# Side-chain replacements in a nanobody against FliS

The helical site on FliS, a flagellar secretion chaperone from Gammaproteobacteria, mixes nonpolar side chains with polar and charged ones. A binder must cover the former without leaving the latter deprived of water or hydrogen-bond partners.

Target sequence: MESMKAAVNAYQNVQIDAAVLGASPHELIAKLLAKSIESIAEAKGYMIKGDIPNKSAHLQIAMSIISDGLRGSLDMEAGGEIAENLDSLYEYMLQRLMSSHAGNDPALLDEVAALLRQIKSGWDGIKP

Starting nanobody (VHH) sequence: EVQLVESGGGLVQAGGSLRLSCVASGIVFDNLHHAWYRQPPGNERDWVATISRSMALPADSVKGRFTVSRDNAKNTLYLQMNSLEPEDTATYYCWDMDTIIWGQGTLVTVSS

Structure prediction before any mutation:
């Protein structure tokens, strides 16, 4: 629970447009986590079908969410060691997604999706 | 109409350095993810590095030796390769992830 409280603090400075989007900062991160998991699942389906353009498009969505949305929203100053650990975990995920893409390896997609589900489960358990 | 042109390859001694460039036309390098790949002789293409707005991420095999960067005003990606080793010998490609377009590649040969 302490690591999840620090994760919430790391995301509290999520950019302002939550009110424009009709979402709280907590809800915005929840949506980003859900969309990244969905995009990875779609990319996996296209990978299995051999549909390279759609595989690439959905991996691009997932990678942009992880790098720009989730990782980019961490408050490294307020979040301390736990924000640094999440940052490193997101970097690991990006490396695994690129390796999956290059090697056409769906197991690496499953690995990243499982990690994102763990983060989302912890995030959803914190008050909105 | 979309074109990626790599340059900067050549023959270099082990321990040496090269800087590769990739100039795009028909697309704009932007805040999305863009990548370098390489294909060693007789082998499949292998990921080298990715860059986006928020990160520059080299593959583990080249981490600490290769640096990816971008100049959006010139619509150009760069790959700085230091401490080159014979296993870095390959044709190097830049790649646009959205259009799935590859360039023609630039050959890097590292002699021992």
């Amino acid at each position: 629970m302490e690591s999840m409280k620090a994760a919430v603090n790391a995301y509290q400075n999520v950019q302002i447009d939550a009110a424009v989007l009709g979402a709280s900062p907590h809800e915005l991160i929840a949506k980003l986590l859900a969309k990244s998991i969905e995009s990875i699942a779609e990319a996996k389906g296209y990978m299995i079908k051999g549909d390279i353009p759609n595989k690439s498009a959905h991996l691009q969505i997932a990678m942009s969410i992880i790098s720009d949305g989730l990782r980019g929203s961490l408050d490294m100053e307020a979040g301390g060691e736990i924000a640094e650990n999440l940052d490193s975990l997101y970097e690991y995920m990006l490396q695994r997604l690129m390796s999956s893409h290059a090697g056409n390896d769906p197991a690496l997609l499953d690995e990243v999706a499982a990690l994102l589900r763990q983060i989302k489960s912890g995030w959803d358990g914190i008050k909105p | 109409e979309v074109q990626l042109v790599e340059s900067g390859g050549g023959l270099v001694q082990a321990g040496g350095s090269l800087r590769l460039s990739c100039v795009a036309s028909g697309i704009v390098f932007d805040n999305l993810h863009h990548a370098w790949y390489r294909q060693p002789p007789g082998n499949e293409r292998d990921w080298v590095a990715t860059i986006s707005r928020s990160m520059a991420l080299p593959a583990d095999s080249v981490k600490g030796r290769f640096t990816v960067s971008r100049d959006n005003a010139k619509n150009t990606l760069y790959l700085q390769m230091n401490s080159l080793e014979p296993e870095d010998t390959a044709t190097y490609y830049c790649w646009d992830m959205d259009t799935i377009i590859w360039g023609q590649g630039t050959l890097v040969t590292v002699s021992s």

All structures and binding effects described here were computed, not measured. Each variant was compared with the parent sequence, meaning the best design up to that point. Residues are numbered sequentially along each chain, not by an antibody scheme.

## CDR contacts around target Gln60 and Leu94

M55V shortened a CDR2 methionine that rested against target Leu94. When it was introduced, predicted binding weakened. The variant could not be placed reliably on FliS; valine may have been too short to fill the space. Met55 was retained.

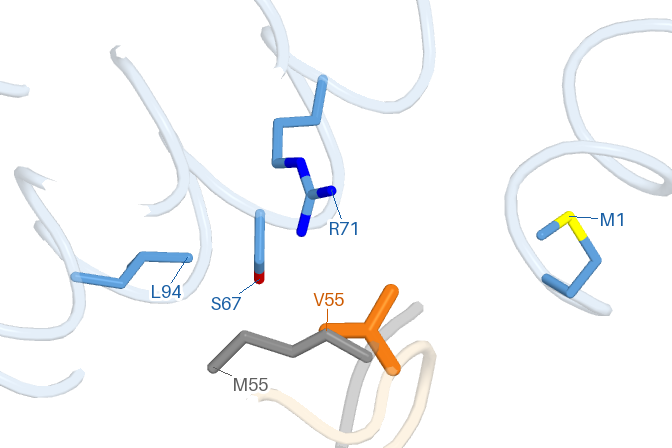
M55V is shown near target Ser67, Arg71 and Leu94, with the old side chain gray, the new one orange and target residues blue. The close-ups each come from a single predicted structure, whose polar contacts are dashed; only those that persist from model to model count as bonds in the text.

L32R, M55I and M97Y together replaced a CDR1 leucine that grazed target Gln60, the methionine against target Leu94, and a CDR3 methionine against target Leu59, Gln60 and Met63. The combination was predicted to be detrimental to binding and was dropped. No dependable complex emerged, and no single replacement could be blamed.

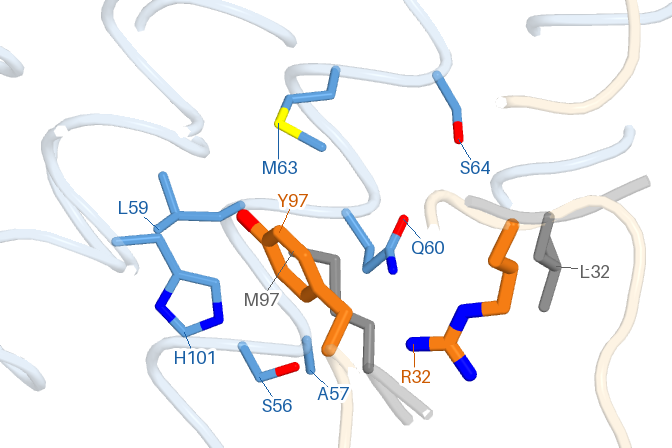
M97Y and L32R are shown with target residues including Leu59, Gln60 and Met63.

H33N replaced a CDR1 histidine that hydrogen-bonded to target Gln60 and Ser67 and lay against Gln60, Met63 and Ser64. Modelled binding moved downward, so His33 stayed. The new contacts were uncertain, but the smaller amide probably could not reproduce the ring's combination of reach and contact surface.

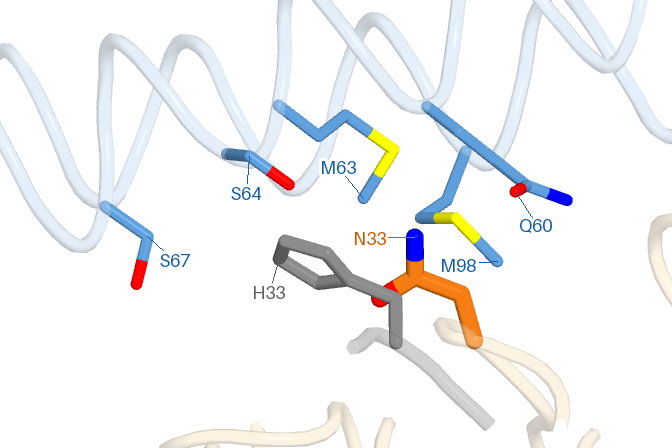
H33N is shown with target Gln60, Met63, Ser64 and Ser67.

## The CDR3 edge of the site

I100Y put an aromatic ring in place of a CDR3 isoleucine that touched target Pro53. The variant was predicted to bind more strongly than the parent sequence and was carried forward. Tyr100 lay against target Ile52, His101 and Ala102 and hydrogen-bonded to the backbone of the last two. Binder Trp95 gained contact with target Met98 and Ala102, and binder Leu32 with target Gln60, while binder Trp47 and Leu57 lost target Met98 and Gln95, respectively. Tyrosine likely suited this helix end because it can both cover nonpolar surface and satisfy exposed backbone groups.

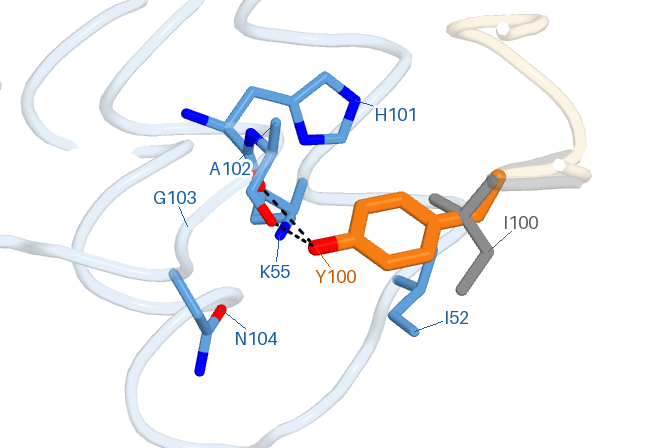
I100Y is shown near target Ile52, His101 and Ala102, with the old binder overlaid on the new pose.

## CDR2 and its neighbouring loops

R53N removed a CDR2 arginine that formed a salt bridge with target Asp68. Computed binding afterwards was about the same, and the parent sequence was kept. Asn53 made no persistent contact, suggesting that the bridge had contributed little, as is common when water competes for both charges.

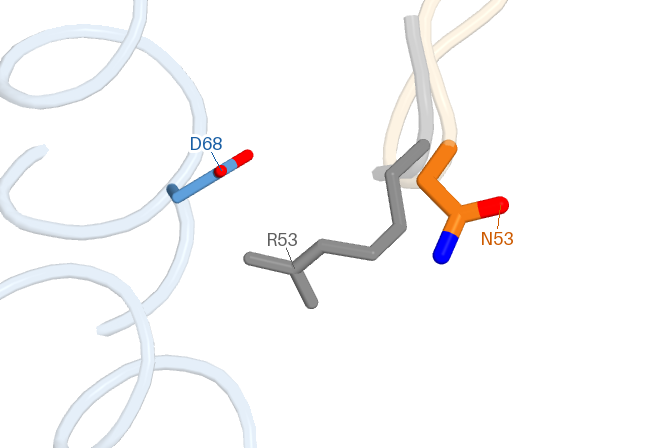
R53N is shown with target Asp68.

S54G, M55I and L57A altered CDR2, where Ser54 hydrogen-bonded to target Asp68, Met55 touched target Ser67 and Leu94, and Leu57 touched target Glu91 and Leu94. In predicted binding, this was a large step backward, and the set was discarded. No reliable placement was found. Lost side-chain contacts and a looser loop were plausible causes, but their effects could not be separated.

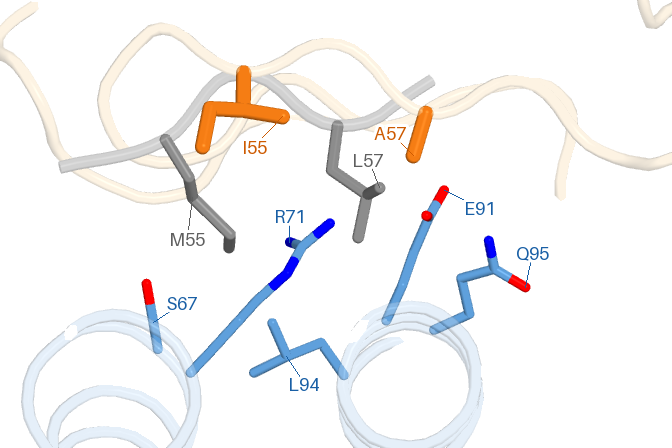
L57A and M55I are shown with target residues including Ser67, Glu91 and Leu94.

L32I exchanged the CDR1 leucine beside target Gln60 for its isomer. With this replacement, predicted binding was greatly weakened, so Leu32 remained. The variant had no well-defined binding geometry. Branching nearer the backbone may have disturbed the loop, although the original contact hardly explained so large an effect.

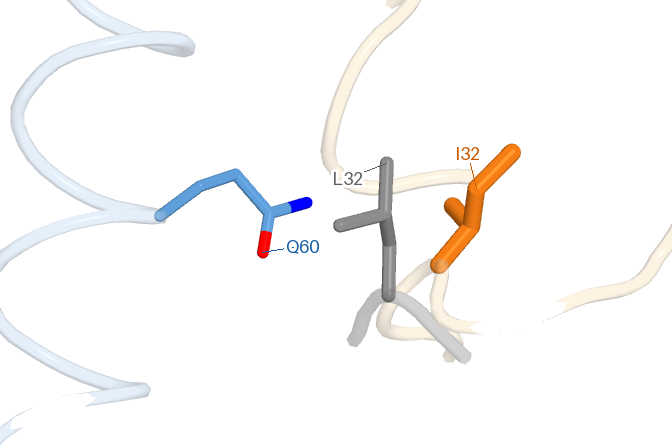
L32I is shown near target Gln60, with the variant overlaid on the earlier pose.

V28T, M55I and A56T changed the methionine touching target Ser67 and Leu94, along with CDR1 and CDR2 residues that had no persistent target contact. The combination was predicted to benefit binding, and all three replacements were carried forward. Ile55 touched target Ser67 but not Leu94, and neither threonine engaged FliS steadily. The contacts did not explain the gain, which could be credited only to the set.

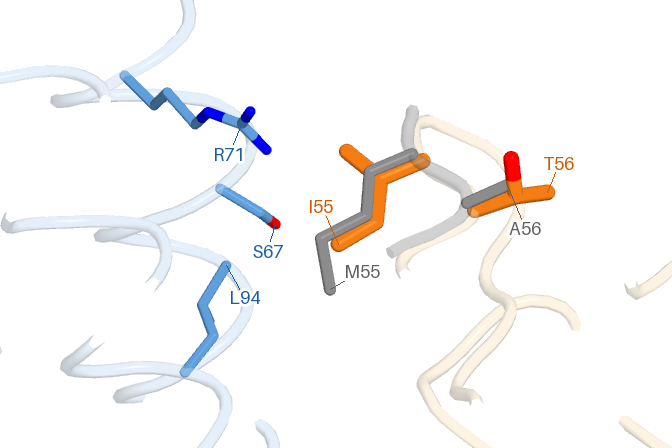
M55I and A56T are shown with target Ser67, Arg71 and Leu94.

R53S, W95S and T99F came next. Binder Arg53 and Thr99 only brushed target Asn13 and Ile52, respectively, whereas binder Trp95 lay against target Met98, His101 and Ala102. Modelled binding moved sharply downward, and the variant, which lacked a credible bound arrangement, was dropped. Loss of the broad indole surface was a likely contributor, though it was not tested alone.

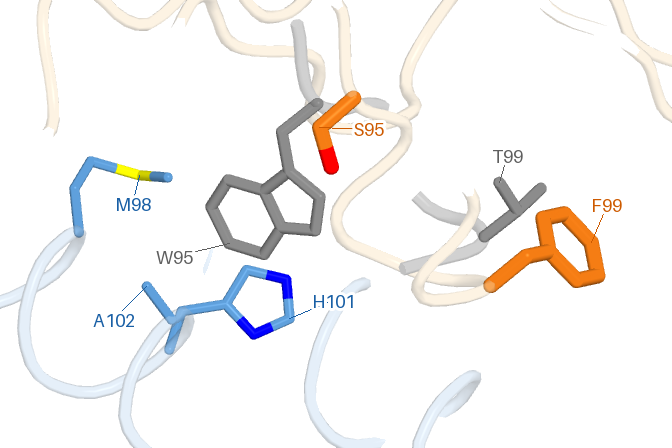
W95S and T99F are shown with target Met98, His101 and Ala102.

R53P replaced the same CDR2 arginine, with its marginal contact to target Asn13. The variant was predicted to bind more strongly and became the parent sequence. The new proline made no lasting contact, but the nanobody shifted on FliS. Binder His33 exchanged its hydrogen bonds to target Gln60 for close contact with Ser56, Ala57 and Gln60, and binder Leu32 left target Gln60. Proline restricts backbone rotation and may have favored a loop shape suited to this arrangement.

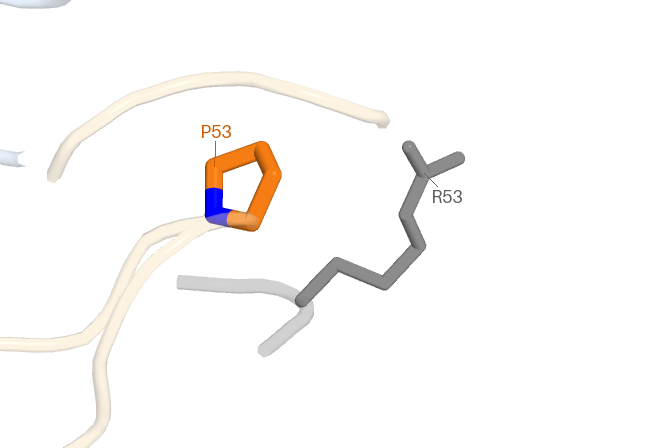
R53P is shown with the old binder overlaid on the new pose and no target residue near enough to draw.

## The surface from target Leu94 to His101

L57A trimmed the CDR2 leucine that now lay against target Ser67 and Leu94. Predicted binding after the replacement was much weaker, and Leu57 was kept. The complex was poorly defined, but a methyl group probably could not reach the nonpolar surface that leucine had covered.

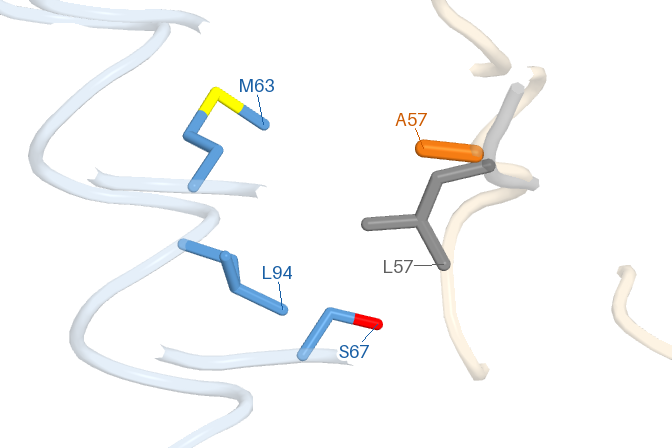
L57A is shown near target Met63, Ser67 and Leu94, with the variant overlaid on the earlier pose.

H33Y, L57A and Y100N combined that truncation with replacements in CDR1 and CDR3. Binder His33 had touched target Ser56, Ala57 and Gln60. Binder Tyr100 had touched target Ile52 and His101 while hydrogen-bonding to target Lys55 and the His101 backbone. In computed binding, the variant was a major step backward and was not adopted.

The nanobody moved, leaving Tyr33 against target Met63, Ala57 just within reach of target Glu91, and Asn100 against target His101 without hydrogen bonds. Binder Trp95 and Met97 gained contacts, but framework Tyr37 and Trp47 lost target Met98 and Met63, respectively. Since L57A alone had been very costly, this variant said little about the other two replacements.

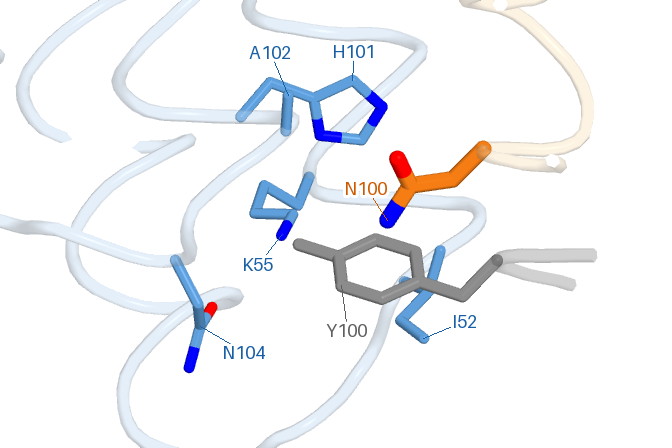
Y100N, from the triple variant, is shown with target Ile52, Lys55 and His101.

M97F replaced a CDR3 methionine that fitted against target Gln60, Met98 and His101, its backbone hydrogen-bonded to target Ser56 and His101. When it was introduced, predicted binding weakened greatly, so Met97 stayed. Phe97 kept the side-chain contacts and added target Leu59 and Met63, but lost the bond to target Ser56. As the nanobody shifted, its His33 traded target Ser56 and Ala57 for Met63, and its Tyr37 no longer lay against target Met98. The rigid ring apparently gained contacts at its neighbours' expense.

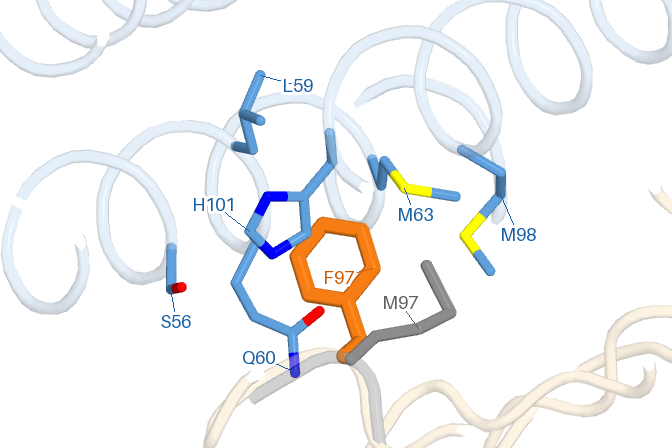
M97F is shown near target Leu59, Gln60, Met63, Met98 and His101, with the old binder overlaid on the new pose.

Y100N alone removed the tyrosine that engaged target Ile52, Lys55 and His101. It was predicted to be strongly detrimental to binding and was set aside. No trustworthy complex was obtained. Together with the earlier isoleucine comparison, this suggested that neither a short polar group nor aliphatic bulk could match a ring bearing a hydroxyl.

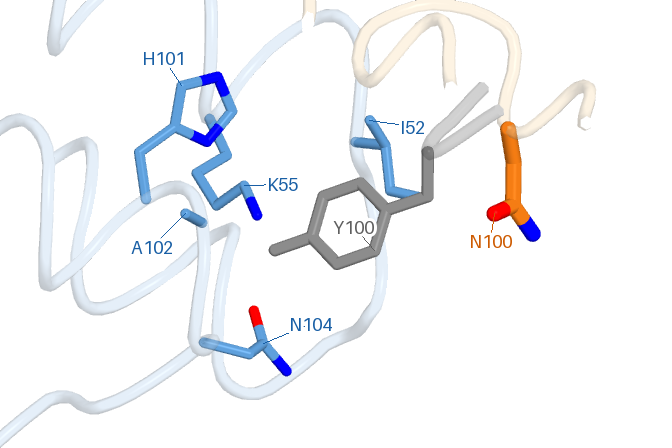
The single replacement Y100N is shown with target Ile52, Lys55, His101 and Ala102.

## Loop residues along the helix bearing target Gln60

S52R placed a long, positive side chain where a CDR2 serine touched target Gln60. Modelled binding moved steeply downward, and Ser52 was retained. In the shifted complex, Arg52 reached target Leu94 but sat near the likewise positive target Arg71, and binder His33 lost target Ser56, Ala57 and Gln60. Bulk and charge repulsion probably outweighed the contacts gained elsewhere.

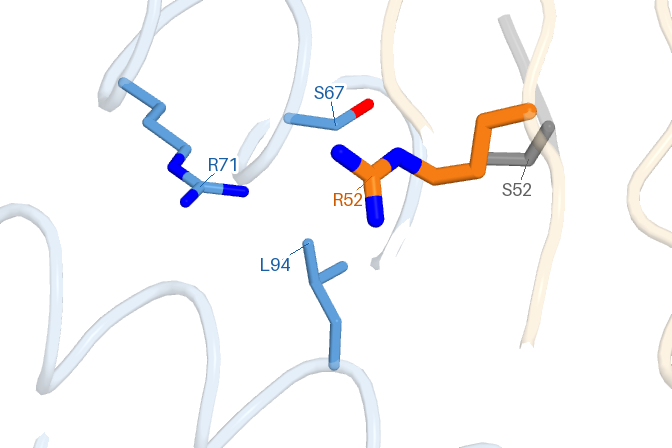
S52R is shown near target Ser67, Arg71 and Leu94, with the old binder overlaid on the new pose.

S54G removed the side chain of another CDR2 serine touching target Gln60. The variant was predicted to bind far less strongly than the parent sequence and was dropped. Gly54 had no stable contact, and binder Leu57 lost target Ser67. Binder Lys63 was no longer near the like-charged target Arg71, but lost contacts and added loop flexibility likely mattered more.

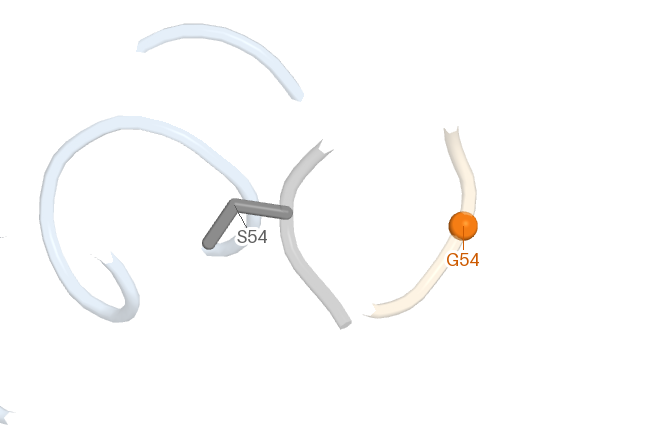
S54G is shown with the old binder overlaid on the new pose and no target residue within drawing range.

I55N put an amide in place of the CDR2 isoleucine, by now against target Gln60 and Ser64. Expected binding afterwards was much weaker, and Ile55 stayed. The new contacts could not be established. As with valine earlier, the result suggested a need for sufficient nonpolar bulk, even beside polar target residues.

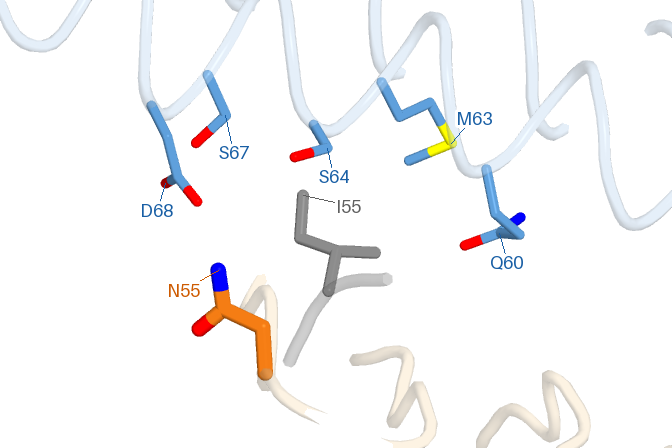
I55N is shown near target Gln60, Ser64 and Ser67, with the variant overlaid on the earlier pose.

S52G, A59V and D98F changed the serine against target Gln60, a CDR2 alanine that skimmed target Glu91 and Gln95, and a CDR3 aspartate that touched target Pro53 and hydrogen-bonded to target Ser56. In predicted binding, this was a large setback, and the parent sequence stood. The variant's position on FliS was unresolved. Phenylalanine cannot form the hydrogen bonds of a carboxylate, but its share of the loss was not isolated.

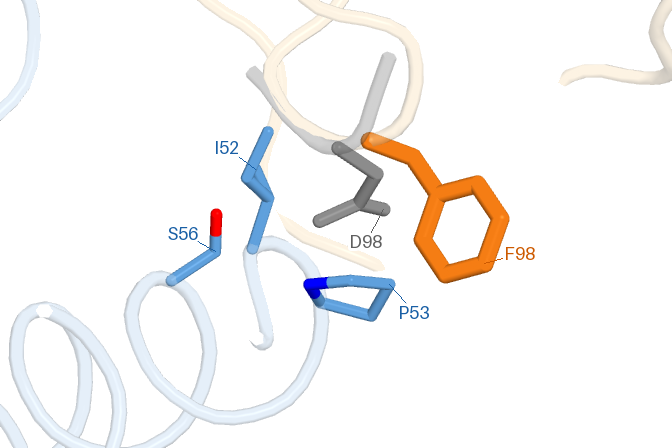
D98F is shown near target Ile52, Pro53 and Ser56, with the variant overlaid on the earlier pose.

## The whole interface

The best design carried V28T, R53P, M55I, A56T and I100Y. Its predicted binding was far better than that of the starting nanobody, with moderate confidence in the modelled interface.

Final sequence: EVQLVESGGGLVQAGGSLRLSCVASGITFDNLHHAWYRQPPGNERDWVATISPSITLPADSVKGRFTVSRDNAKNTLYLQMNSLEPEDTATYYCWDMDTYIWGQGTLVTVSS

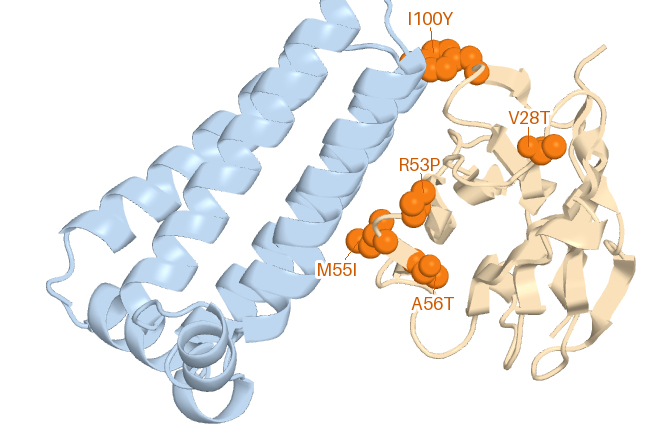
The final complex is shown with FliS pale blue, the nanobody pale orange and side chains that differ from the start as orange spheres.

In CDR3, the predictions favored tyrosine at 100, reaching target Ile52, Lys55 and His101, and flexible methionine at 97, among target Gln60, Met98 and His101. In CDR1 they favored Leu32 and His33. In CDR2 they favored small serines at 52 and 54 beside target Gln60, proline at 53, and sizeable aliphatic residues at 55 and 57, the latter covering target Leu94.

Binder Trp95 and Asp98 also contacted FliS, although neither was replaced alone. Framework Tyr37 and Trp47, never varied, supplied aromatic surface around target Met98, and framework Asp60 formed a salt bridge with target Arg71 despite lying near target Asp87 and Glu91.

The predictions disfavored shortening binder residues 33, 54, 55, 57 or 100, moving the branch point at 32, placing an aromatic ring at 97, or introducing arginine at 52 near target Arg71. Overall, they favored side chains that fitted without displacing neighbouring contacts over those that simply touched more of FliS.